Student: What is the target here? I have its sequence.
Target: MSKLNEKTVKEIWEEVEIVLNANPVPFQDMNIVYQFELSGDDGGTYQLAFSGGSAKVLYEAVEEPQCTLKMKVSDFRKFLQGSINSTTAFMMGKLKIEGSIGQALKLDKLLGQYEL

Tutor: It is an SCP2 domain-containing protein from the Terrabacteria group; SCP2 domains are best known for binding lipids. The site combines a greasy helical patch (F90, M91, M92, I101, L105, with T87 and T88 beside it) and a rim of lysines (K70, K72, K94, K96) near one acid, E98.

Student: And the binder is an antibody Fv, heavy plus light chain. This is the starting reference.
Start: VH: QVQLVQSGAEVKKPGSSVKVSCKASGGSLKDLVLSWVRQAPGQGLEWMGWILPVDGDTNYAQKFQGRVIITADESSNTAYMELNSLKSEDTAVYYCAKKGYDSGGKEYPGQGYGLDIWGQGTMVTVSS VL: DIVLTQTPLSLPVSLGDQASISCRSSQSLVNDDGDNLLHWYLQKPGQSPKLLIYKASNRASGVPDRFSGSGSGTDFTLKISRVEAEDLGVYFCSQDFDYKALTFGAGTKLELK

Co-folded model of the target and the binder:
């Protein structure tokens, strides 16, 4: 996996989709839509949908999300690299959550099983 | 609106332990960030630690590290604070309190909203 | 740990007076979003603390508009425009800027002359 700091957010999402679908076992039973609201340069709204043993990235708010994660693009990169603890980011106010705190923390643990 | 109800007053001997409970009603404990704060008679407020019940993650104030254990039981919707090796200086009212969030939205705070709901307090008296 | 210094420690008043309480922090409480992570509580005799003001200047739900908070960085003030009997008690400032070490000021007792 290439260093995420050298990629645009859209390039990162393209790679995330590939990496996740190369090994669907950890999310095989998941049926959930996460929304990411990323602020700062290169920001935007993205969705990561898990359904039917596949992961799909949407480049705008298309589906009804069950969990929305709000963070800066710089913190998003750290989140995917596993270089920031989700609980720490939440308690520091770098990660804001709408919906289930538990589902947001489960996503962190899920992504930690991958080399992004 | 969530309410926090604590267990009753306790009298303890030095060297023993106490376990205070904090039951949430009107909402799920797993949706909270919960702190424990104590107040010795006639004194100020002293933060002891917090728990994130959804995964059991905790952080303890340095003063209490090694003596305090904060836990949560999802099935009973109850959090607990256990303080070991009690001394007379541990005589205090012990409060559980939840982190506040924006009342107008469903956004959980990483923004610092203080402690907006407090339990009624539990008096723990440590006497020889 | 972040030290919060409250002044005065005791504030005698008559009902109807304006009251002003100061809280000074040993370091800035401004986070990356520009929020001041300083909060105010009132504890009436025999009761649990009650949140009055969060993020320096925002009134918590149900708090009368005679309470106002101001300040930024390290210096914060709580004002009561007209003290009523129900306002008597001990006022605490608190910070959660340092999520690993929440701290409180020593308190200011608002009491009748």
């Amino acid at each position: 996996m290439s260093k995420l700091n050298e990629k645009t957010v859209k390039e990162i999402w393209e790679e995330v989709e590939i990496v996740l679908n190369a090994n669907p076992v950890p999310f095989q039973d998941m049926n959930i839509v996460y929304q990411f609201e990323l602020s700062g340069d290169d920001g935007g709204t993205y969705q990561l949908a898990f359904s039917g043993g596949s992961a799909k990235v949407l480049y705008e708010a298309v589906e009804e999300p069950q969990c929305t994660l709000k963070m800066k693009v710089s913190d998003f990169r750290k989140f995917l690299q596993g270089s920031i603890n989700s609980t720490t980011a939440f308690m520091m106010g770098k990660l804001k959550i709408e919906g289930s705190i538990g589902q947001a923390l489960k996503l962190d643990k899920l992504l930690g099983q991958y080399e992004l | 609106q969530v309410q926090l109800v604590q267990s009753g007053a306790e009298v303890k001997k030095p060297g023993s332990s106490v376990k205070v409970s904090c039951k949430a009603s009107g909402g799920s404990l797993k949706d909270l960030v919960l702190s424990w704060v104590r107040q010795a008679p006639g004194q100020g407020l002293e933060w002891m630690g917090w728990i994130l019940p959804v995964d059991g993650d905790t952080n303890y104030a340095q003063k209490f590290q090694g003596r305090v254990i904060i836990t949560a039981d999802e099935s009973s919707n109850t959090a607990y604070m256990e303080l070991n090796s009690l001394k007379s200086e541990d005589t205090a009212v012990y409060y559980c309190a939840k982190k506040g969030y924006d009342s107008g939205g469903k956004e959980y705070p990483g923004q610092g909203y203080g402690l907006d709901i407090w339990g009624q307090g539990t008096m723990v008296t440590v006497s020889s | 740990d972040i030290v919060l210094t409250q002044t005065p420690l005791s504030l005698p008043v008559s009902l109807g007076d304006q009251a002003s309480i100061s809280c000074r922090s040993s370091q800035s409480l401004v986070n990356d979003d520009g929020d001041n992570l300083l909060h105010w509580y009132l504890q009436k005799p025999g009761q649990s603390p009650k949140l009055l003001i969060y993020k320096a200047s925002n009134r918590a739900s149900g708090v009368p508009d005679r309470f106002s908070g101001s300040g930024s960085g390290t210096d914060f003030t709580l004002k009561i425009s007209r003290v009523e009997a129900e306002d008597l008690g001990v006022y605490f400032c608190s910070q959660d800027f340092d999520y690993k070490a929440l701290t409180f000021g020593a308190g200011t007792k608002l009491e009748l002359k």

Tutor: Binder residues carry H: or L:, target residues have no prefix, and numbering runs sequentially along each chain. Everything we say about structure or outcome is a model's prediction; nothing has been measured in a laboratory. In the starting model, H:V33, H:W50, H:L52 and H:Y108 cover the greasy patch, while H:E107, L:D32 and L:D33 pair with K70, K94 and K96.

Student: Take L:Y99 in CDR-L3, whose ring lies against T88, M91 and M92. Is complex formation with the target favoured or disfavoured by L:Y99K?

Tutor: Disfavoured, by a large margin in the prediction, so the reference stays. The model finds no placement it trusts for K99, so its new contacts can't be read. A likely reason is that a charged, flexible chain is a poor replacement for an aromatic ring over methionines.

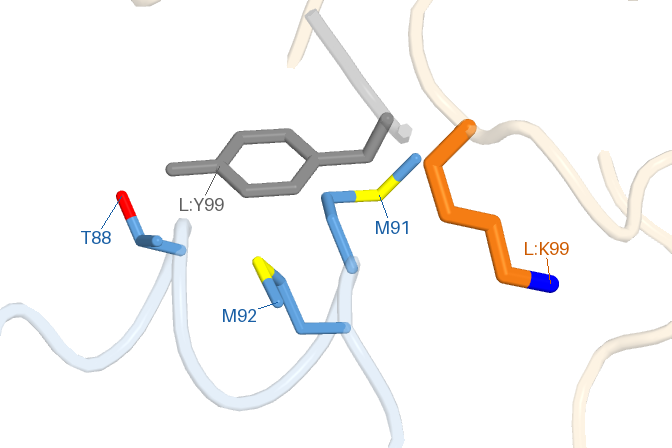
L:Y99K beside target residues T88, M91 and M92, with the old side chain in gray, the new one in orange and the target in blue. Throughout, dashed lines are the polar contacts of just the one model drawn; the text counts only contacts that most of the models share.

Student: Quick question: does L:Y99R, at the same spot over T88, M91 and M92, make the binder bind the target better?

Tutor: No, the mutant is predicted to bind far worse, and the reference is unchanged. Again the model offers no reliable placement. Arginine is also positively charged, so the same inference applies: this greasy contact probably suits a neutral ring.

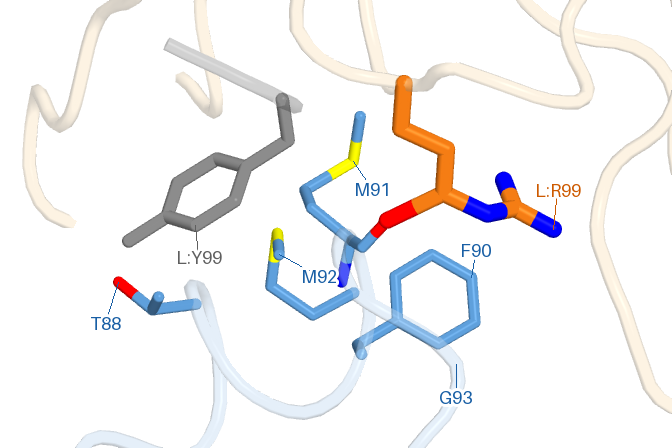
L:Y99R with target residues T88, F90, M91, M92 and G93.

Student: Now H:Y108 in CDR-H3. It rests on F90 and I101, and its backbone hydrogen-bonds with the backbone of I97. What happens to binding of the target when the binder carries H:Y108Q?

Tutor: Binding probably stays level, so the reference is kept. That is surprising, because Q108 has no lasting contact with the target and the backbone bond is gone too. H:K99 now leans on M91, while H:E107 no longer packs against E98. These contacts don't explain why the prediction holds steady.

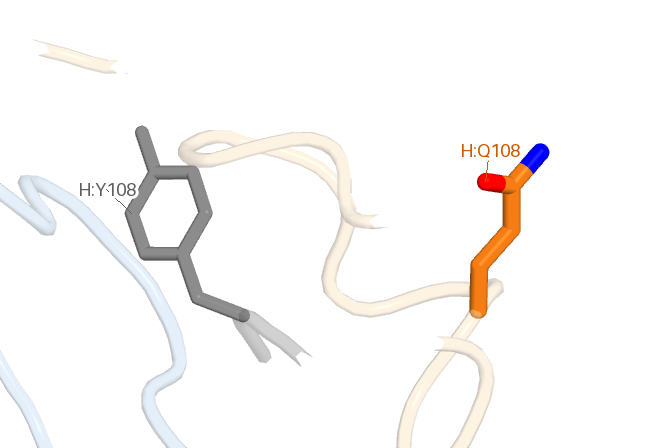
H:Y108Q, with the old binder laid onto the new pose and no target residue close enough to be drawn.

Student: H:L52 in CDR-H2 sits against I101. Is complex formation favoured or disfavoured by H:L52T?

Tutor: Disfavoured, according to the model, and the reference stands. T52 only grazes T87 and L105. Around it, H:D31 hydrogen-bonds to S100, H:V54 reaches L105 and H:K99 reaches M91, but H:E107 moves away from E98. Threonine is smaller and more polar than leucine, so it probably fills a greasy site less well.

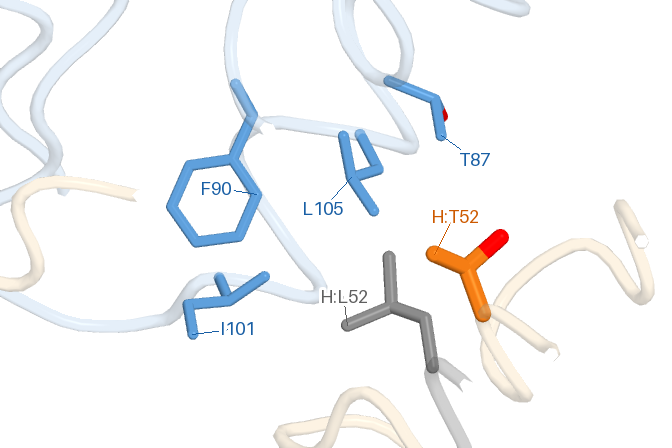
H:L52T with target residues T87, F90, I101 and L105.

Student: H:D57, also in CDR-H2, packs on T87 and hydrogen-bonds to it. Does H:D57A make the binder bind better?

Tutor: Yes, predicted binding goes up, and this mutant becomes the new reference. A57 hardly meets T87, yet the hydrogen bond to T87 isn't lost from the interface: H:D55 now makes one. That takeover may be why the aspartate at 57 can be spared.

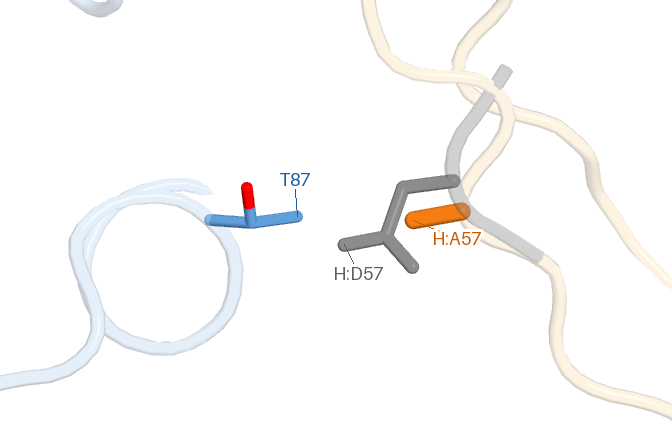
H:D57A with target residue T87.

Student: With H:D57A in place, look at H:V54 in CDR-H2, which touches G102. What happens to binding when the binder carries H:V54L?

Tutor: Binding probably deteriorates, so H:D57A remains the reference. L54 actually touches more, namely I101, G102 and L105. But H:V33 comes off F90, and H:E107 loses its packing on E98. Perhaps the bulkier side chain gains its own contacts at its neighbours' expense.

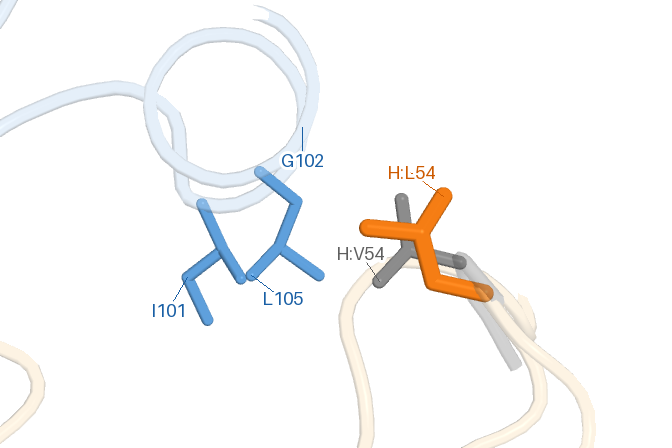
H:V54L with target residues I101, G102 and L105.

Student: H:V33 in CDR-H1 packs on F90 and M91. Is complex formation favoured or disfavoured by H:V33L?

Tutor: Disfavoured in the prediction; the reference doesn't change. L33 keeps M91 but loses F90. H:V54 picks up I101, and H:L52 lets go of T87. Both residues are greasy, so polarity isn't the issue; the larger leucine may simply fit this spot less well.

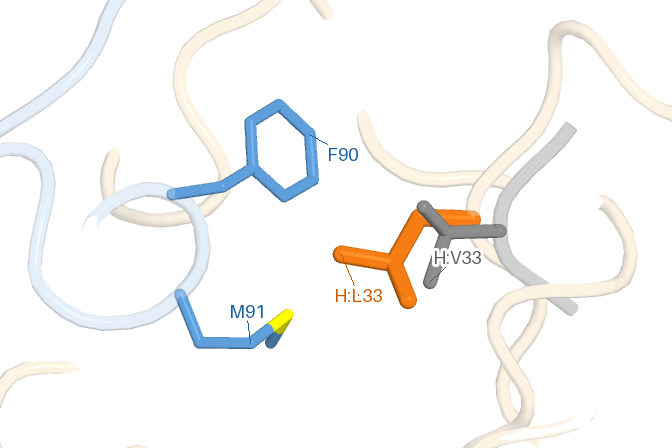
H:V33L with target residues F90 and M91.

Student: H:D31, in CDR-H1, only brushes S100 and I101. Does H:D31N make the binder bind the target better?

Tutor: No, predicted binding stays about the same, and the reference is retained. N31 makes equally light contact with G99, S100 and I101. Removing the negative charge without adding a firm contact seems to matter little here.

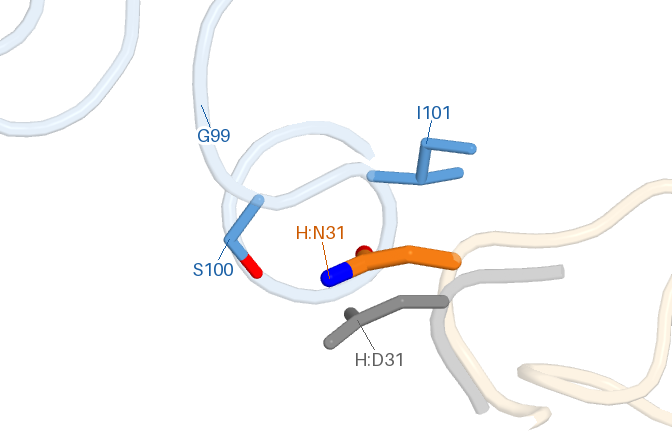
H:D31N with target residues G99, S100 and I101.

Student: Back to H:V54, resting on G102. What happens to binding of the target with H:V54D?

Tutor: Binding probably deteriorates, and the reference stays put. D54 packs on L105 instead of G102. A charged side chain against a leucine is a poor match, which is a plausible reason for the decline.

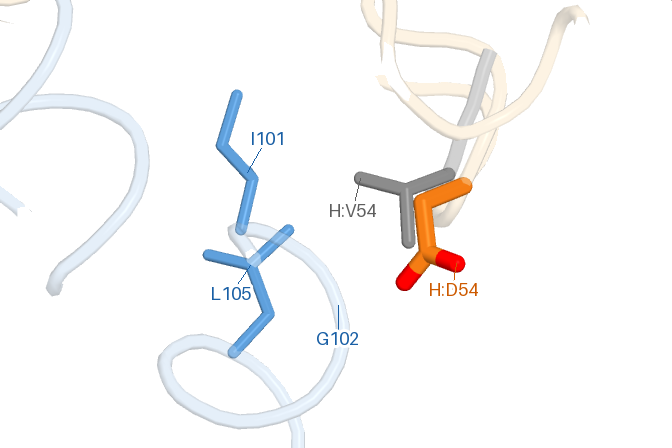
H:V54D with target residues I101, G102 and L105.

Student: In this reference H:L52 packs on both T87 and I101. Is complex formation favoured or disfavoured by H:L52Y?

Tutor: Strongly disfavoured, the model predicts, so the reference holds. Y52 keeps T87 and I101 and adds F90, while H:V54 gains I101. Yet H:V33 loses F90. The ring may be too bulky here, taking up room that H:V33 was using.

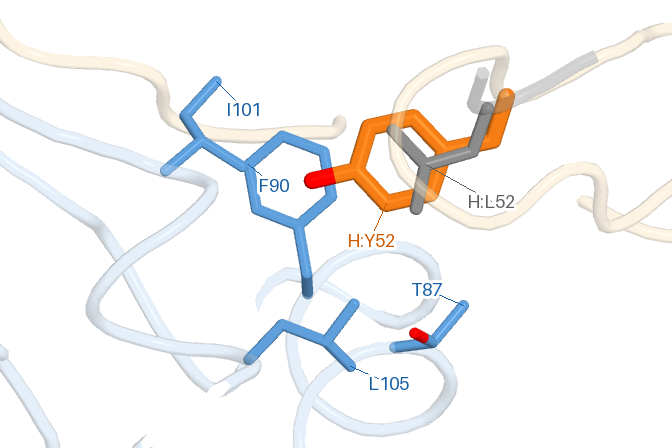
H:L52Y with target residues T87, F90, I101 and L105.

Student: H:D31 once more, with its faint touches on S100 and I101. Does H:D31Q improve binding?

Tutor: Yes, binding is predicted to go up, and the reference now carries H:D57A+D31Q. The side chain of Q31 hydrogen-bonds to the backbone of G99 and I101 and also packs on I101, although H:E107 gives up its packing on E98. Glutamine is neutral and one carbon longer than asparagine, which may be what lets it make these bonds.

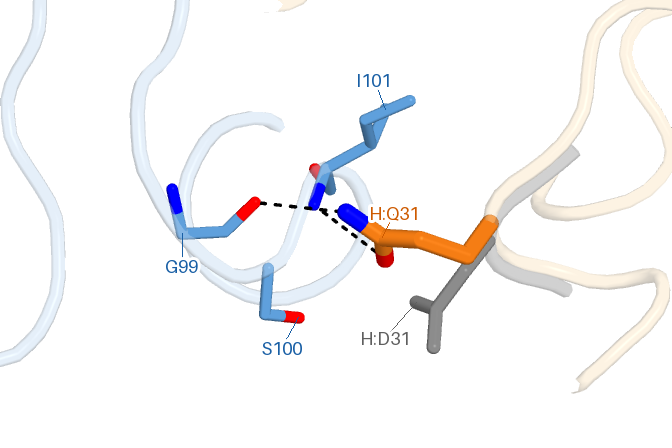
H:D31Q with target residues G99, S100 and I101.

Student: L:Y99 now packs on M91 and M92. What happens to binding when the binder carries L:Y99H?

Tutor: Binding probably deteriorates badly; the reference is unchanged. H99 still packs on both methionines, and H:Q111 even gains packing on F90 and a hydrogen bond to the backbone of I97. Against that, H:E107 loses its packing on K96 and H:Y108 comes away from F90. Histidine's ring is smaller and more polar than tyrosine's, which may suit the methionines less, but the contacts alone don't account for so large a drop.

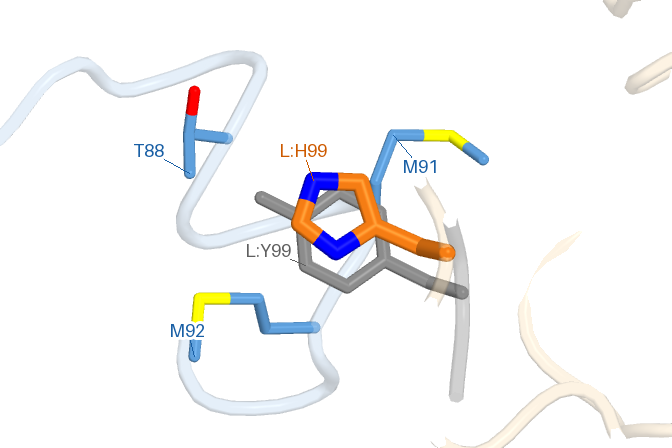
L:Y99H with target residues T88, M91 and M92.

Student: H:L52 touches T87 and F90 in the current reference. Is complex formation favoured or disfavoured by H:L52I, which is just as greasy?

Tutor: Disfavoured, by the model's reckoning, and the reference remains. I52 packs on M91 instead. H:V54 gains G102, but H:Y108 loses F90 and H:P109 loses K96. Since the two side chains differ in shape rather than greasiness, shape is the likelier problem.

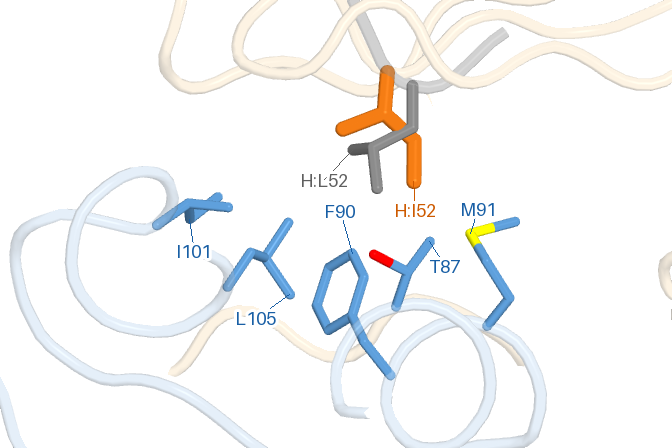
H:L52I with target residues T87, F90, M91, I101 and L105.

Student: H:Q31 now hydrogen-bonds to the backbone of G99 and I101 and packs on I101. Does H:Q31Y make the binder bind better?

Tutor: No, it is predicted to bind far worse, so glutamine stays in the reference. Y31 packs on I101 and G102 but makes neither hydrogen bond. Nearby, H:V54 gains L105 and H:L52 loses F90. Losing those two bonds is a reasonable explanation.

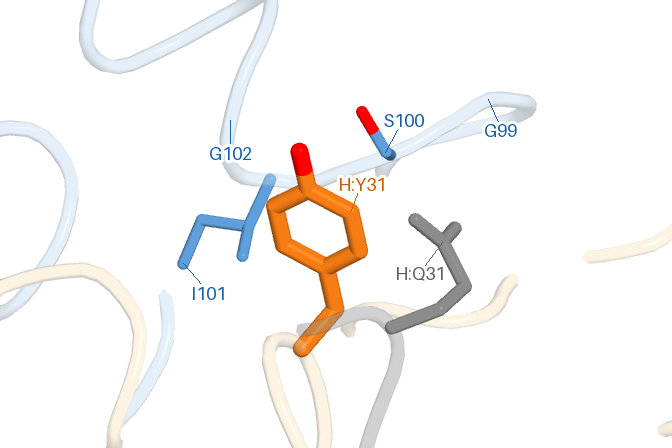
H:Q31Y with target residues G99, S100, I101 and G102.

Student: What happens to binding of the target with H:Q31K, which replaces those same contacts with a long, charged chain?

Tutor: Binding probably deteriorates, again by a lot, and the reference is kept. K31 merely skims I101, and both hydrogen bonds vanish. H:P109 also loses K96. Length alone evidently isn't enough; the neutral amide of glutamine seems to suit this spot better.

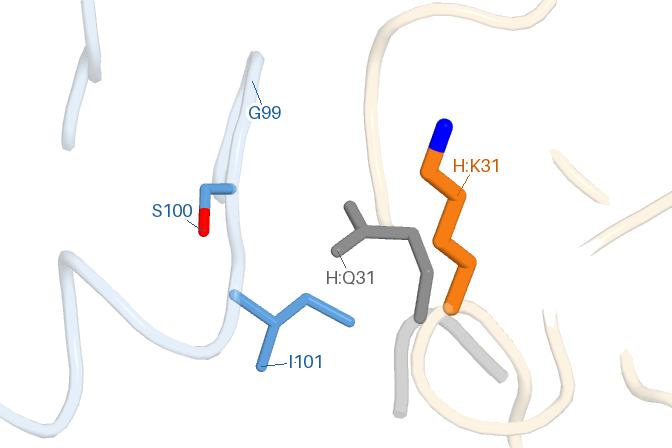
H:Q31K with target residues G99, S100 and I101.

Student: H:G110 in CDR-H3 lies lightly near F90 and M91. Is complex formation favoured or disfavoured by H:G110W?

Tutor: Disfavoured, on the model's prediction, and the reference stays as it was. The whole pose shifts, W110 finds no lasting contact, and H:E107 loses both its salt bridge with K70 and its packing on K96. Most likely there is no room for so large a side chain where glycine sits.

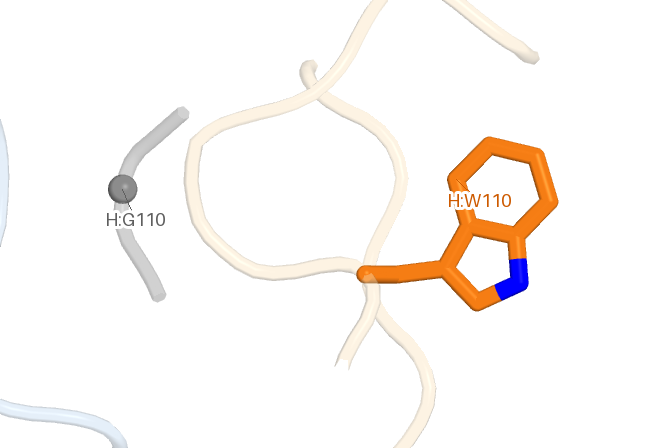
H:G110W, with the old binder laid onto the new pose and no target residue close enough to be drawn.

Student: Next door, H:P109 packs on K96. Does H:P109S make the binder bind the target better?

Tutor: Yes, predicted binding goes up, and the mutant becomes the reference. S109 only lightly touches F90, G93 and K96, but the backbone of H:G110 now hydrogen-bonds with the backbone of F90. Proline restricts the backbone, so serine may give the loop the freedom to form that bond.

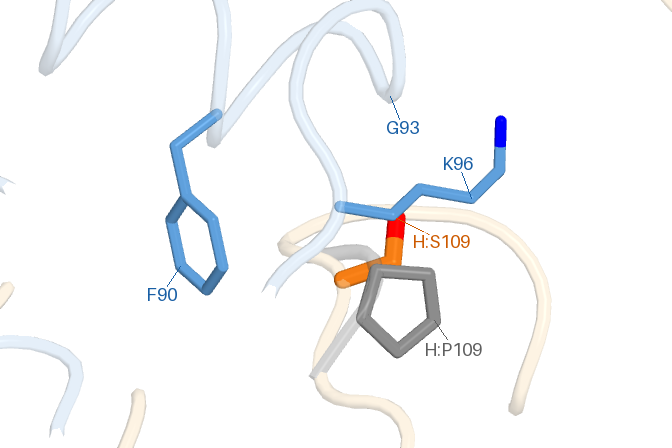
H:P109S with target residues F90, G93 and K96.

Student: So where does that leave us?

Tutor: That was the last mutant, so the best design is the start plus H:D57A+D31Q+P109S. It is predicted to be far better than the start, with a confidently modelled interface.
Final: VH: QVQLVQSGAEVKKPGSSVKVSCKASGGSLKQLVLSWVRQAPGQGLEWMGWILPVDGATNYAQKFQGRVIITADESSNTAYMELNSLKSEDTAVYYCAKKGYDSGGKEYSGQGYGLDIWGQGTMVTVSS VL: DIVLTQTPLSLPVSLGDQASISCRSSQSLVNDDGDNLLHWYLQKPGQSPKLLIYKASNRASGVPDRFSGSGSGTDFTLKISRVEAEDLGVYFCSQDFDYKALTFGAGTKLELK

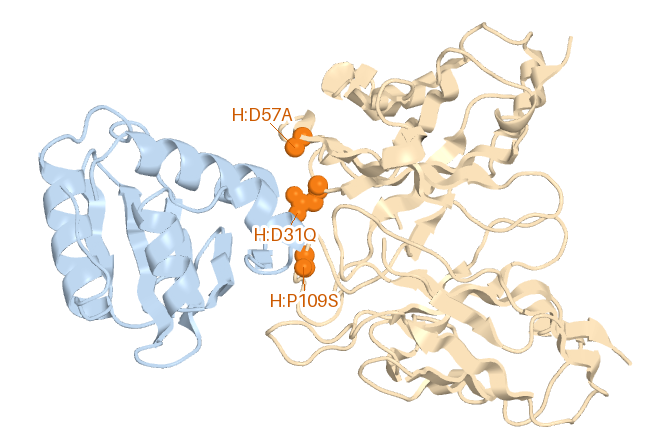
The whole final complex, with the target in pale blue, the binder in pale orange and the side chains that differ from the start as orange spheres.

Student: What does this target want from a binder, then?

Tutor: The predictions favor a snug, greasy centre. Keep valine at H:33 and H:54 and leucine at H:52: every replacement tried there is predicted to be worse, even greasy ones. Keep tyrosine at L:99 over M91 and M92, since lysine, arginine and histidine all fall far behind.

At H:31, use a neutral side chain that can hydrogen-bond to the backbone of G99 and I101. Glutamine does; asparagine changes little, and tyrosine and lysine are much worse. At H:57, alanine is preferred to aspartate, with H:D55 serving T87.

In CDR-H3, keep H:110 small and favour serine over proline at H:109. H:Y108 looks less critical than its contacts suggest, as glutamine there is predicted to be about level. Finally, the acids H:E107, L:D32 and L:D33 pair sensibly with K70, K94 and K96, but none was substituted, so their importance is inferred from charge alone.